Designing a minibinder against a Bacteroidaceae xylanase

Target xylanase: MKVMTKLMFSALCAAAVMASASAQDKSVMLSNGIKYVDVPYVAHTLEVDGPEELIINCDEVDCTTLVEYILAESLTPKQANGDISESAFADNLQKIRYRDGKIDGYTSRLHYIADWINNGVRNGFLKDMSASYCSDTEKLSISYMSSHPEQYKQLTNSKENVAKMKEIEKSLSGQTVHYLPKADLPVKGMPWIKDGDIIAIATNTPGLDVAHLGIAFYVNGKLTLLHASSTQKKVVVSKVALSQMLQDNSKWTGIRVLRMKK

Starting binder: DDDDDDEDDEEDDELTEKVIEYLKSGGFDFDDDDDAADIKEIFNFLVDTVGLNEDDALKVLIKIIKRLRPRLDFRRRR

Predicted starting complex, target first:
Amino acid sequence: MKVMTKLMFSALCAAAVMASASAQDKSVMLSNGIKYVDVPYVAHTLEVDGPEELIINCDEVDCTTLVEYILAESLTPKQANGDISESAFADNLQKIRYRDGKIDGYTSRLHYIADWINNGVRNGFLKDMSASYCSDTEKLSISYMSSHPEQYKQLTNSKENVAKMKEIEKSLSGQTVHYLPKADLPVKGMPWIKDGDIIAIATNTPGLDVAHLGIAFYVNGKLTLLHASSTQKKVVVSKVALSQMLQDNSKWTGIRVLRMKK
Amino acid sequence: DDDDDDEDDEEDDELTEKVIEYLKSGGFDFDDDDDAADIKEIFNFLVDTVGLNEDDALKVLIKIIKRLRPRLDFRRRR
Repeated sequence: MKVMTKLMFSALCAAAVMASASAQDKSVMLSNGIKYVDVPYVAHTLEVDGPEELIINCDEVDCTTLVEYILAESLTPKQANGDISESAFADNLQKIRYRDGKIDGYTSRLHYIADWINNGVRNGFLKDMSASYCSDTEKLSISYMSSHPEQYKQLTNSKENVAKMKEIEKSLSGQTVHYLPKADLPVKGMPWIKDGDIIAIATNTPGLDVAHLGIAFYVNGKLTLLHASSTQKKVVVSKVALSQMLQDNSKWTGIRVLRMKK
Repeated sequence: DDDDDDEDDEEDDELTEKVIEYLKSGGFDFDDDDDAADIKEIFNFLVDTVGLNEDDALKVLIKIIKRLRPRLDFRRRR
């Protein structure tokens, strides 16, 4: 290794010039996301005993909060010194996480990814790429949280919150969404799926639309996923293709693809 | 740049430092949003030119990005 370093620096100079001429598919989402690798997976970081509030915890993430922090940073303009404003970041995070950016109790947090996607599209910061490119559709049937209130601290002892969740579930149910079935996703991905796209993994779990989130990352021509893995206990770039991840999990049925929109 | 929390191979850390110095001397601006997708180009350089396998190239890439663009260090609550 050390003896070859000077030879590699000569090749490095030539390759760097050629690489800098390539400007295709630059992804601020991927640039902001890759630095989260090895951050611990921790569930329930948003569940507090008091009133619902905006919580920023970039040191402990689950699959959803990872994507929210990456998206919030990517939507936030850099200041002249190269840093982003903490208050501008927080404002963007609130728009992403809460329905129309308004904190109004537990149920204003966007718990269902269908609601989260609808909010982002409605408010102009997400584009639903699956709606543009996929002919396959699924009719949403959303009931999981109201059917399992004992699994949610803020539902167990609040008939008001359960009733509000049922209203939300009813408003989402019956909507038709576009998705790519896992049988149609090749190892190399699709031309219309780009680095930094948000990947929502559809599930056949009754009453639930999406089981997992991550960020598309092409590694050596293979579509992989940057995500917070509960199995690996941290943020990783998957060593196996996204298509293989889907095939390996019988509950995962396909993907929806969302793109950040400025 | 501070790389003090890395428990990985010392040889990878040396390579990481040399690649960072080289890219900076070649005029790469890692703080520019227009260069945000350089991750893919740096990865391909590590595989195709430096000759690393994919796992080592990804590990070195991650170290490079963490060194040059640290994660946000904001308070836990607003």

The structures and binding effects described here are computed predictions, not measurements.

1. For the binder's L72->Y + R77->K variant, the interface with the target is predicted to bind better. Binder L72 lies in a loop against target E73, I84 and F89. Tyrosine keeps E73 and I84, trades F89 for D83, and adds a hydrogen bond to the I84 backbone. K77 retains the arginine's salt bridge to target E53. The tyrosine is the likelier source of the gain, though neither change is tested alone. This candidate becomes the reference, the best design so far, on which further changes are made.

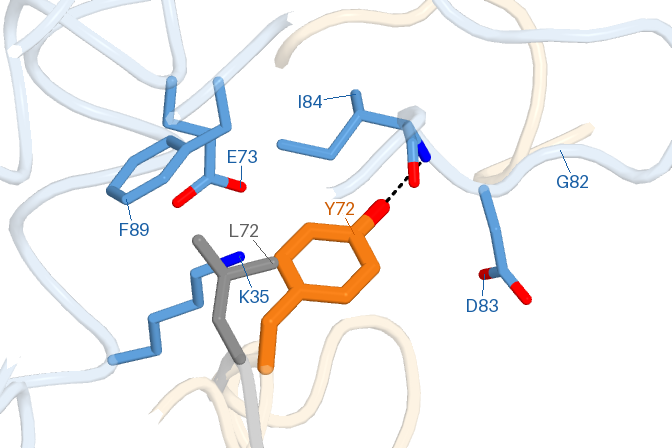
L72->Y near target E73, D83, I84 and F89, with the old side chain in gray, the new one in orange and target residues in blue. In every panel, a dashed line is a polar contact in that particular model; the text follows the consensus of the predictions, so the two can differ.

2. Scoring E7->L + D34->M + A36->S + K40->H suggests better binding. In the binder's second helix, H40 replaces the lysine's salt bridge to target D195 with a hydrogen bond and rests against Y218. S36 gives up a backbone hydrogen bond to target S31, forms one with S27 and touches D195. In the preceding loop, position 34 switches its backbone bond from target K26 to S31, while position 7 makes no lasting contact either way. The binder also repositions, so credit is hard to assign. All four changes enter the reference.

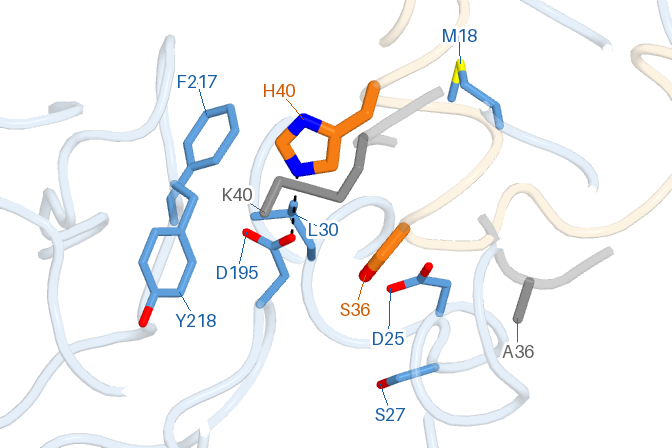
K40->H and A36->S with target S27, D195 and Y218.

3. All told, the D55->Q + K66->T variant is predicted to bind about as strongly as the reference. Binder K66, in the third helix, lies along target K35 and V37, hydrogen-bonds to the V37 backbone and pairs with D38. The shorter threonine only grazes K35. Position 55 brushes target K239 in both forms. Despite its contacts, the lysine appears replaceable, and the reference stays.

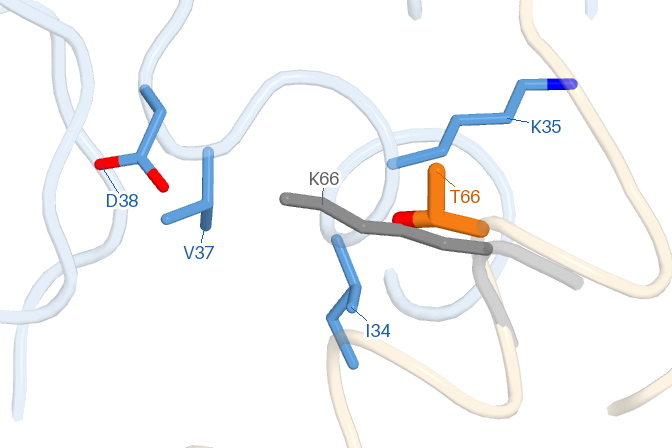
K66->T beside target K35, V37 and D38.

4. For F28->K + H40->R, the modelled interface binds much as before. Binder R40 forms a salt bridge with target D195 and a hydrogen bond to the Y218 backbone, in place of the histidine's hydrogen bond and close fit. Loop position 28 engages the target with neither residue. The D195 site seems to accept more than one kind of hydrogen-bond donor. Neither change is kept.

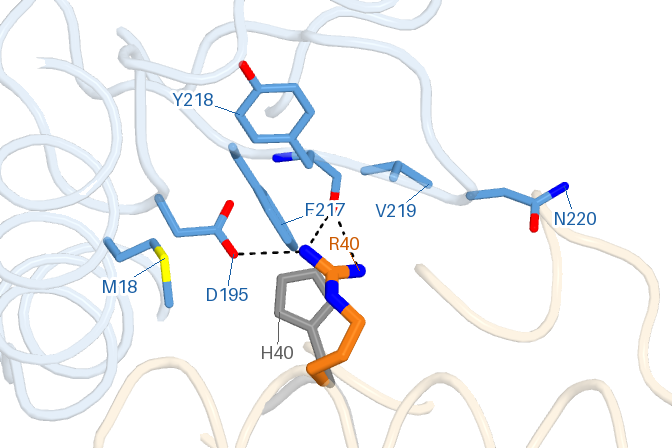
H40->R near target D195 and Y218.

5. Scoring A37->E + R76->K suggests essentially unchanged binding. Binder R76, in the C-terminal loop, lies against target L54 and I56 and shares a backbone hydrogen bond with I56. Lysine holds none of these, and position 37 stays clear of the target. The tail's contacts here may contribute little. The reference is unchanged.

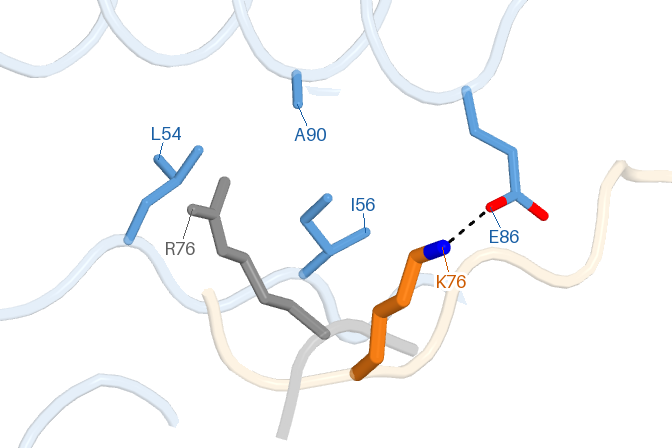
R76->K beside target L54 and I56.

6. Taken together, Y22->I + E54->F + R71->D + R76->H is predicted to bind more weakly. Binder R71 reaches along target K35, Y36 and V39, hydrogen-bonds to the C58 backbone and forms a salt bridge with D59. Aspartate, short and of the same charge as D59, loses all of this. I22 leaves target L7, H76 only skims I56 and N57, and F54 still meets N220. Losing R71 is a plausible cause, but the other changes and a shifted binder leave that uncertain. The candidate is dropped.

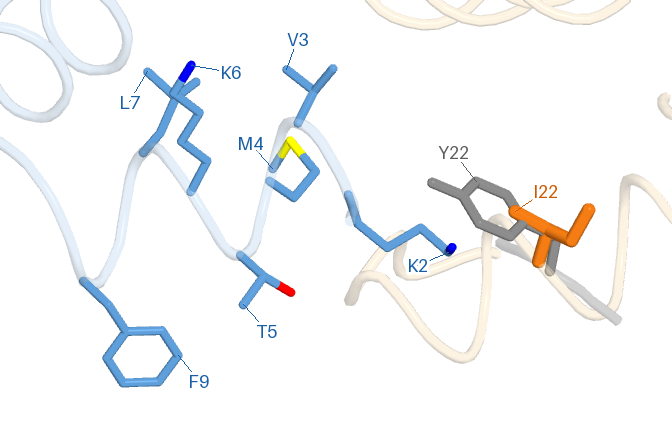
Y22->I with target L7 and its neighbors.

7. For Y22->P + D33->K + A37->E + H40->F, the interface is predicted to bind far worse. Binder F40 cannot hydrogen-bond to target D195 and ends up only brushing S27 and S31. K33 trades a salt bridge with target K78 for one with D83. P22 loses target L7 and may disturb the first helix, since proline lacks a backbone NH. E37 makes no lasting contact. The binder moves, and the backbone bonds from its M34 and S36 disappear. Several changes could share the blame, and none is kept.

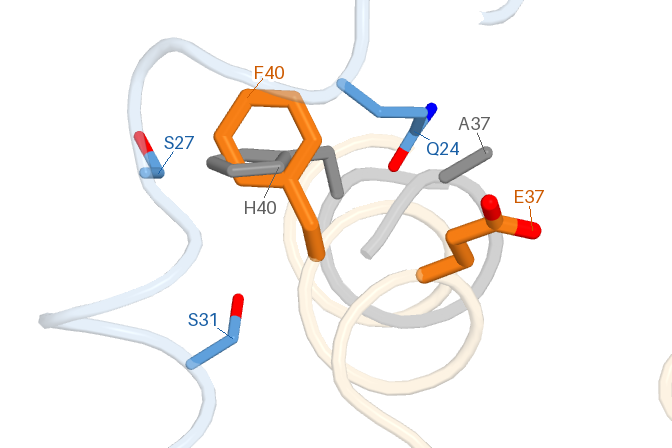
H40->F and A37->E near target Q24, S27 and S31, with the old binder overlaid on the new placement.

8. Scoring I39->V + Y72->F suggests about the same binding. In the second helix, the smaller V39 keeps target L30 and S31 but no longer reaches I34 and F217. Binder F72 keeps the tyrosine's neighbors, target E73, D83 and I84, without the hydrogen bond to I84. That bond therefore looks dispensable, which argues against it as the explanation for candidate 1. The reference keeps I39 and Y72.

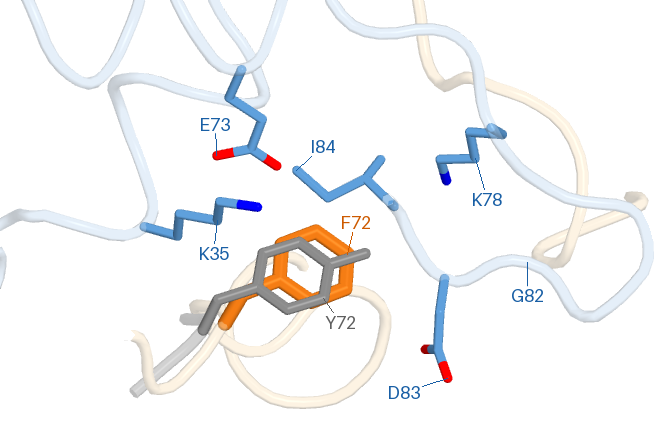
Y72->F among target E73, D83 and I84.

9. Overall, the D31->K + D35->N variant is expected to bind no differently to speak of. Both positions lie in the binder loop before the second helix. Position 31 holds no contact with either charge. N35 stays against target K26 and adds contact with D25, including a hydrogen bond to its backbone. The added bond brings no evident benefit, perhaps because water competes for it, and the reference stands.

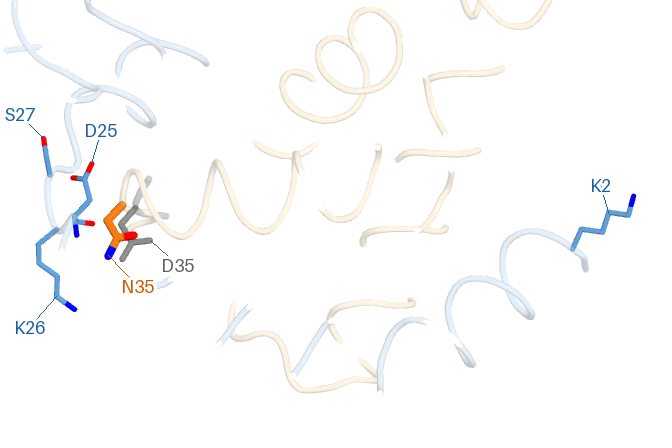
D35->N beside target D25 and K26.

10. For H40->K + E54->R + L58->I + R71->F, the computed interface binds far worse. Binder F71 still covers target K35, Y36 and V39 and touches C58, but cannot supply the arginine's hydrogen bond or its salt bridge to D59. In the third helix, I58 keeps target F217 while swapping V237 for V219, and R54 hardly reaches N220. K40 pairs with target D195, as it did in earlier designs. The binder also shifts. Covering the same surface may be insufficient at position 71, though that change is not isolated. The candidate is set aside.

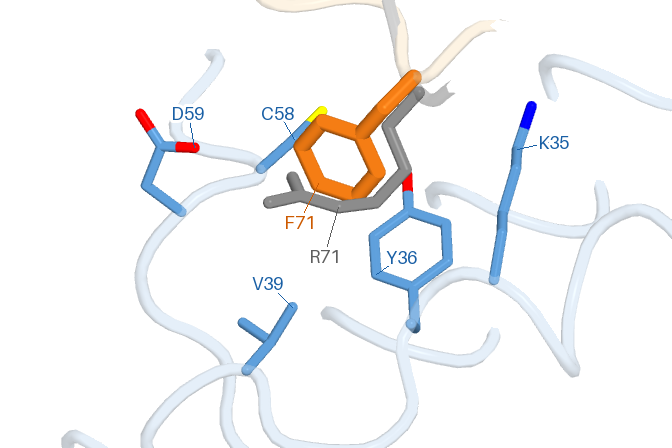
R71->F with target K35, Y36, V39, C58 and D59.

11. Scoring Y22->H + Y72->K + D73->H + F74->W suggests roughly unchanged binding. Binder K72 exchanges the ring's contacts for a salt bridge with target D83. H73 replaces a like-charge approach to target D59 with a hydrogen bond. W74 keeps the phenylalanine's contacts with target I84, E86 and F89 and adds a backbone bond with C58, while H22 loses L7. Gains and losses may cancel, or this loop may simply be tolerant. Nothing carries forward.

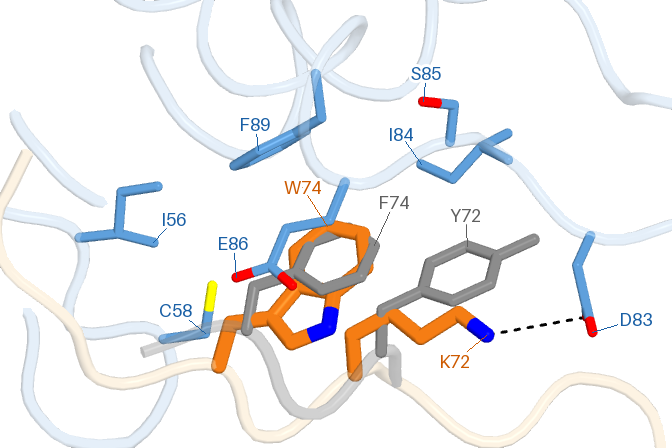
F74->W and Y72->K near target C58, D83, I84, E86 and F89.

12. All told, F43->A + L58->M + R71->Y + F74->R is predicted to bind far more weakly. Binder A43, in the second helix, is too small to reach target V219 and N220. Y71 retains only a glancing contact with target C58. R74 leaves target I84, E86 and F89 for a salt bridge with D83, and M58 trades V237 for V219. The binder settles differently. Removing two phenylalanines along with R71 probably weakens several patches at once, and the reference is retained.

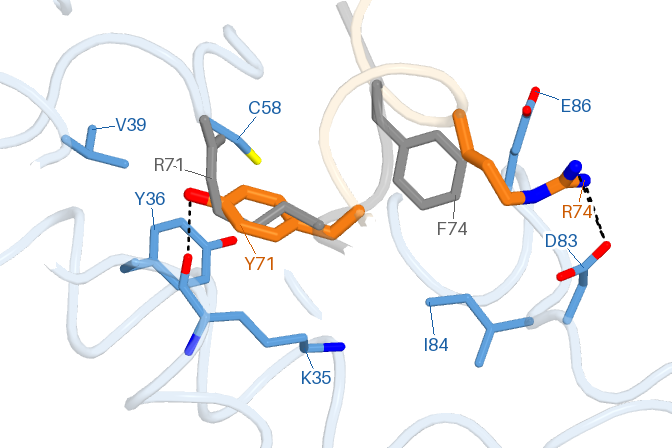
R71->Y and F74->R with target K35, Y36, C58, D83 and I84.

13. For I62->K + D73->E, the interface is predicted to bind far worse. Binder I62, in the third helix, sits on the nonpolar target residues I34 and V37. Lysine keeps both, adding a hydrogen bond to the V37 backbone and a salt bridge with D38. E73 remains near the like-charged target D59. However, the binder shifts, its I39 loses target F217, and its F43 loses N220. Since the change at 73 is conservative, the likely problem is a charge on a greasy patch, whose cost the new bonds do not repay. Both changes are discarded.

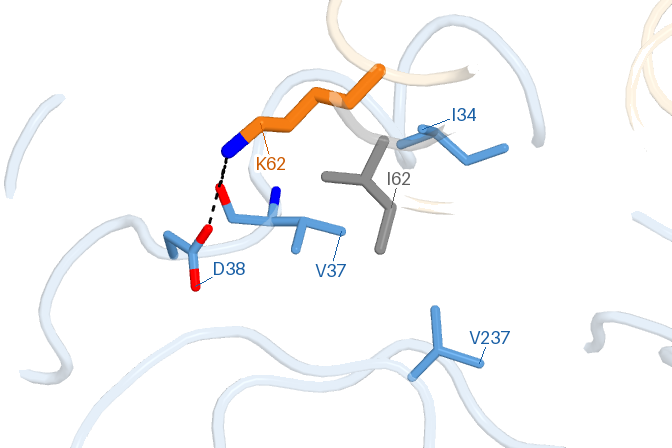
I62->K beside target I34, V37 and D38.

14. Scoring R69->Y + R75->E suggests little change in binding. In the binder's C-terminal loop, Y69 removes a positive charge near target K78 and only lightly meets K35 and K78. E75 gives up the arginine's salt bridge with target D59. Relieved repulsion may offset lost attraction, or neither may matter much. The reference stays.

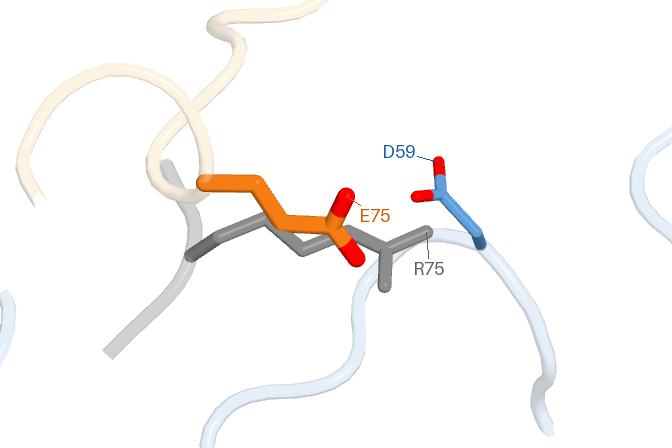
R75->E near target D59, with the old binder overlaid on the new placement.

15. On balance, the D38->L + R76->K variant is predicted to bind about equally well. Binder D38, in the second helix, only grazes target M18, and leucine finds no lasting partner. K76 keeps just a faint contact with target I56. The binder moves and its I39 loses target F217, at no clear cost. As in candidate 5, R76 seems optional. Neither change is adopted.

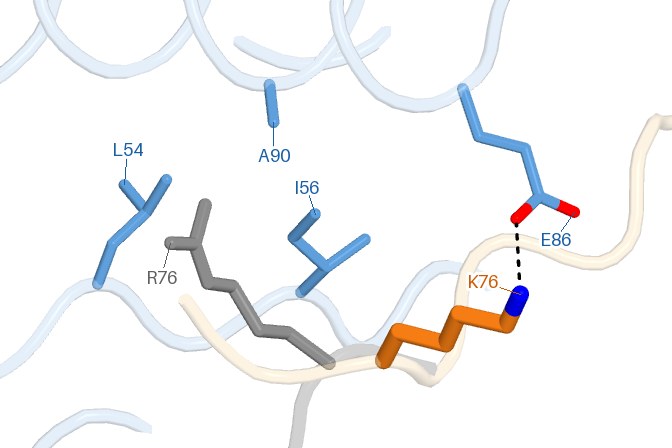
R76->K near target L54 and I56.

16. For I62->A + K66->E, the modelled interface binds worse. Binder A62 keeps target V37 but loses I34. E66 loses the lysine's bonds to target V37 and D38 and brings a negative charge toward D38. The binder shifts, and its F43 and E54 leave target N220. Candidate 3 tolerates losing K66, so the smaller side chain at 62 is a suspect, though the charge reversal could also contribute. The reference holds.

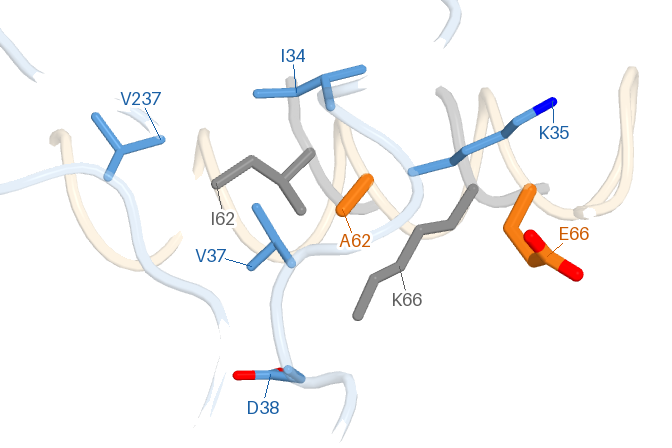
I62->A and K66->E with target I34, K35, V37 and D38.

17. Scoring D12->L + M34->D suggests poorer binding. Binder position 12, in the first helix, has no lasting contact in either form. Restoring aspartate at 34 removes the backbone bond to target S31, and as the binder moves, its D33, D35 and S36 lose target V28, K26 and S27, respectively. This fits a role for M34 in candidate 2, perhaps by shaping an acidic loop, although an indirect effect of L12 cannot be excluded. The changes are not kept.

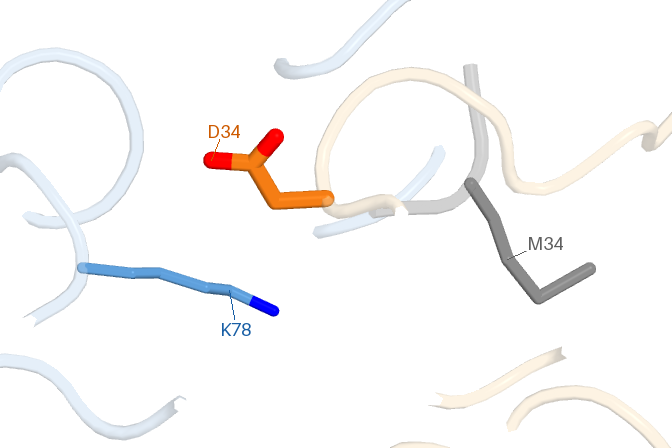
M34->D with target K78, the old binder overlaid on the new placement.

The best design overall is candidate 2, carrying E7->L + D34->M + A36->S + K40->H + L72->Y + R77->K. It is predicted to bind far better than the starting binder, and its interface is modelled with confidence.

Final binder: DDDDDDLDDEEDDELTEKVIEYLKSGGFDFDDDMDSADIHEIFNFLVDTVGLNEDDALKVLIKIIKRLRPRYDFRRKR

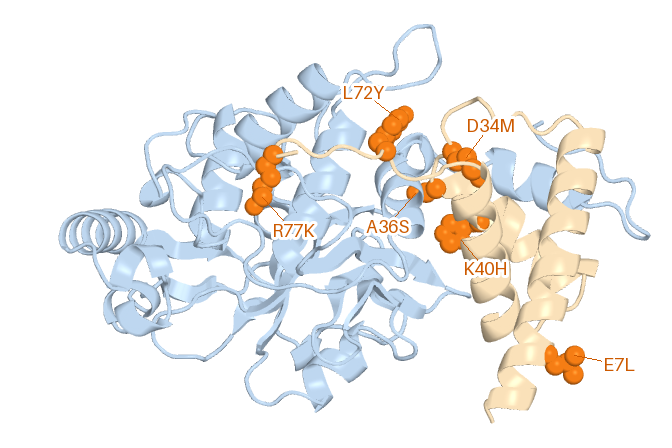
The final complex, with the target in pale blue, the binder in pale orange and side chains that differ from the start as orange spheres.

The predictions favor a nonpolar face on the binder's second and third helices: I62 on target I34 and V37, L58 on F217 and V237, F43 on V219, and isoleucine or valine at 39 against L30. Around it, they favor a hydrogen-bond donor such as histidine or arginine at 40 for target D195, and methionine over aspartate at 34. In the C-terminal loop, they favor arginine at 71 to reach target C58 and D59, an aromatic at 74 against I84 and F89, and probably tyrosine or phenylalanine at 72. Binder positions 69, 75 and 76 look more forgiving.

Since every change is tested alongside others, the cautions are inferences. Avoid charging or shrinking binder position 62, replacing R71, stripping the rings from 43 and 74, or putting a purely nonpolar residue at 40. On this target, extra polar bonds do not appear to make up for a disturbed nonpolar fit.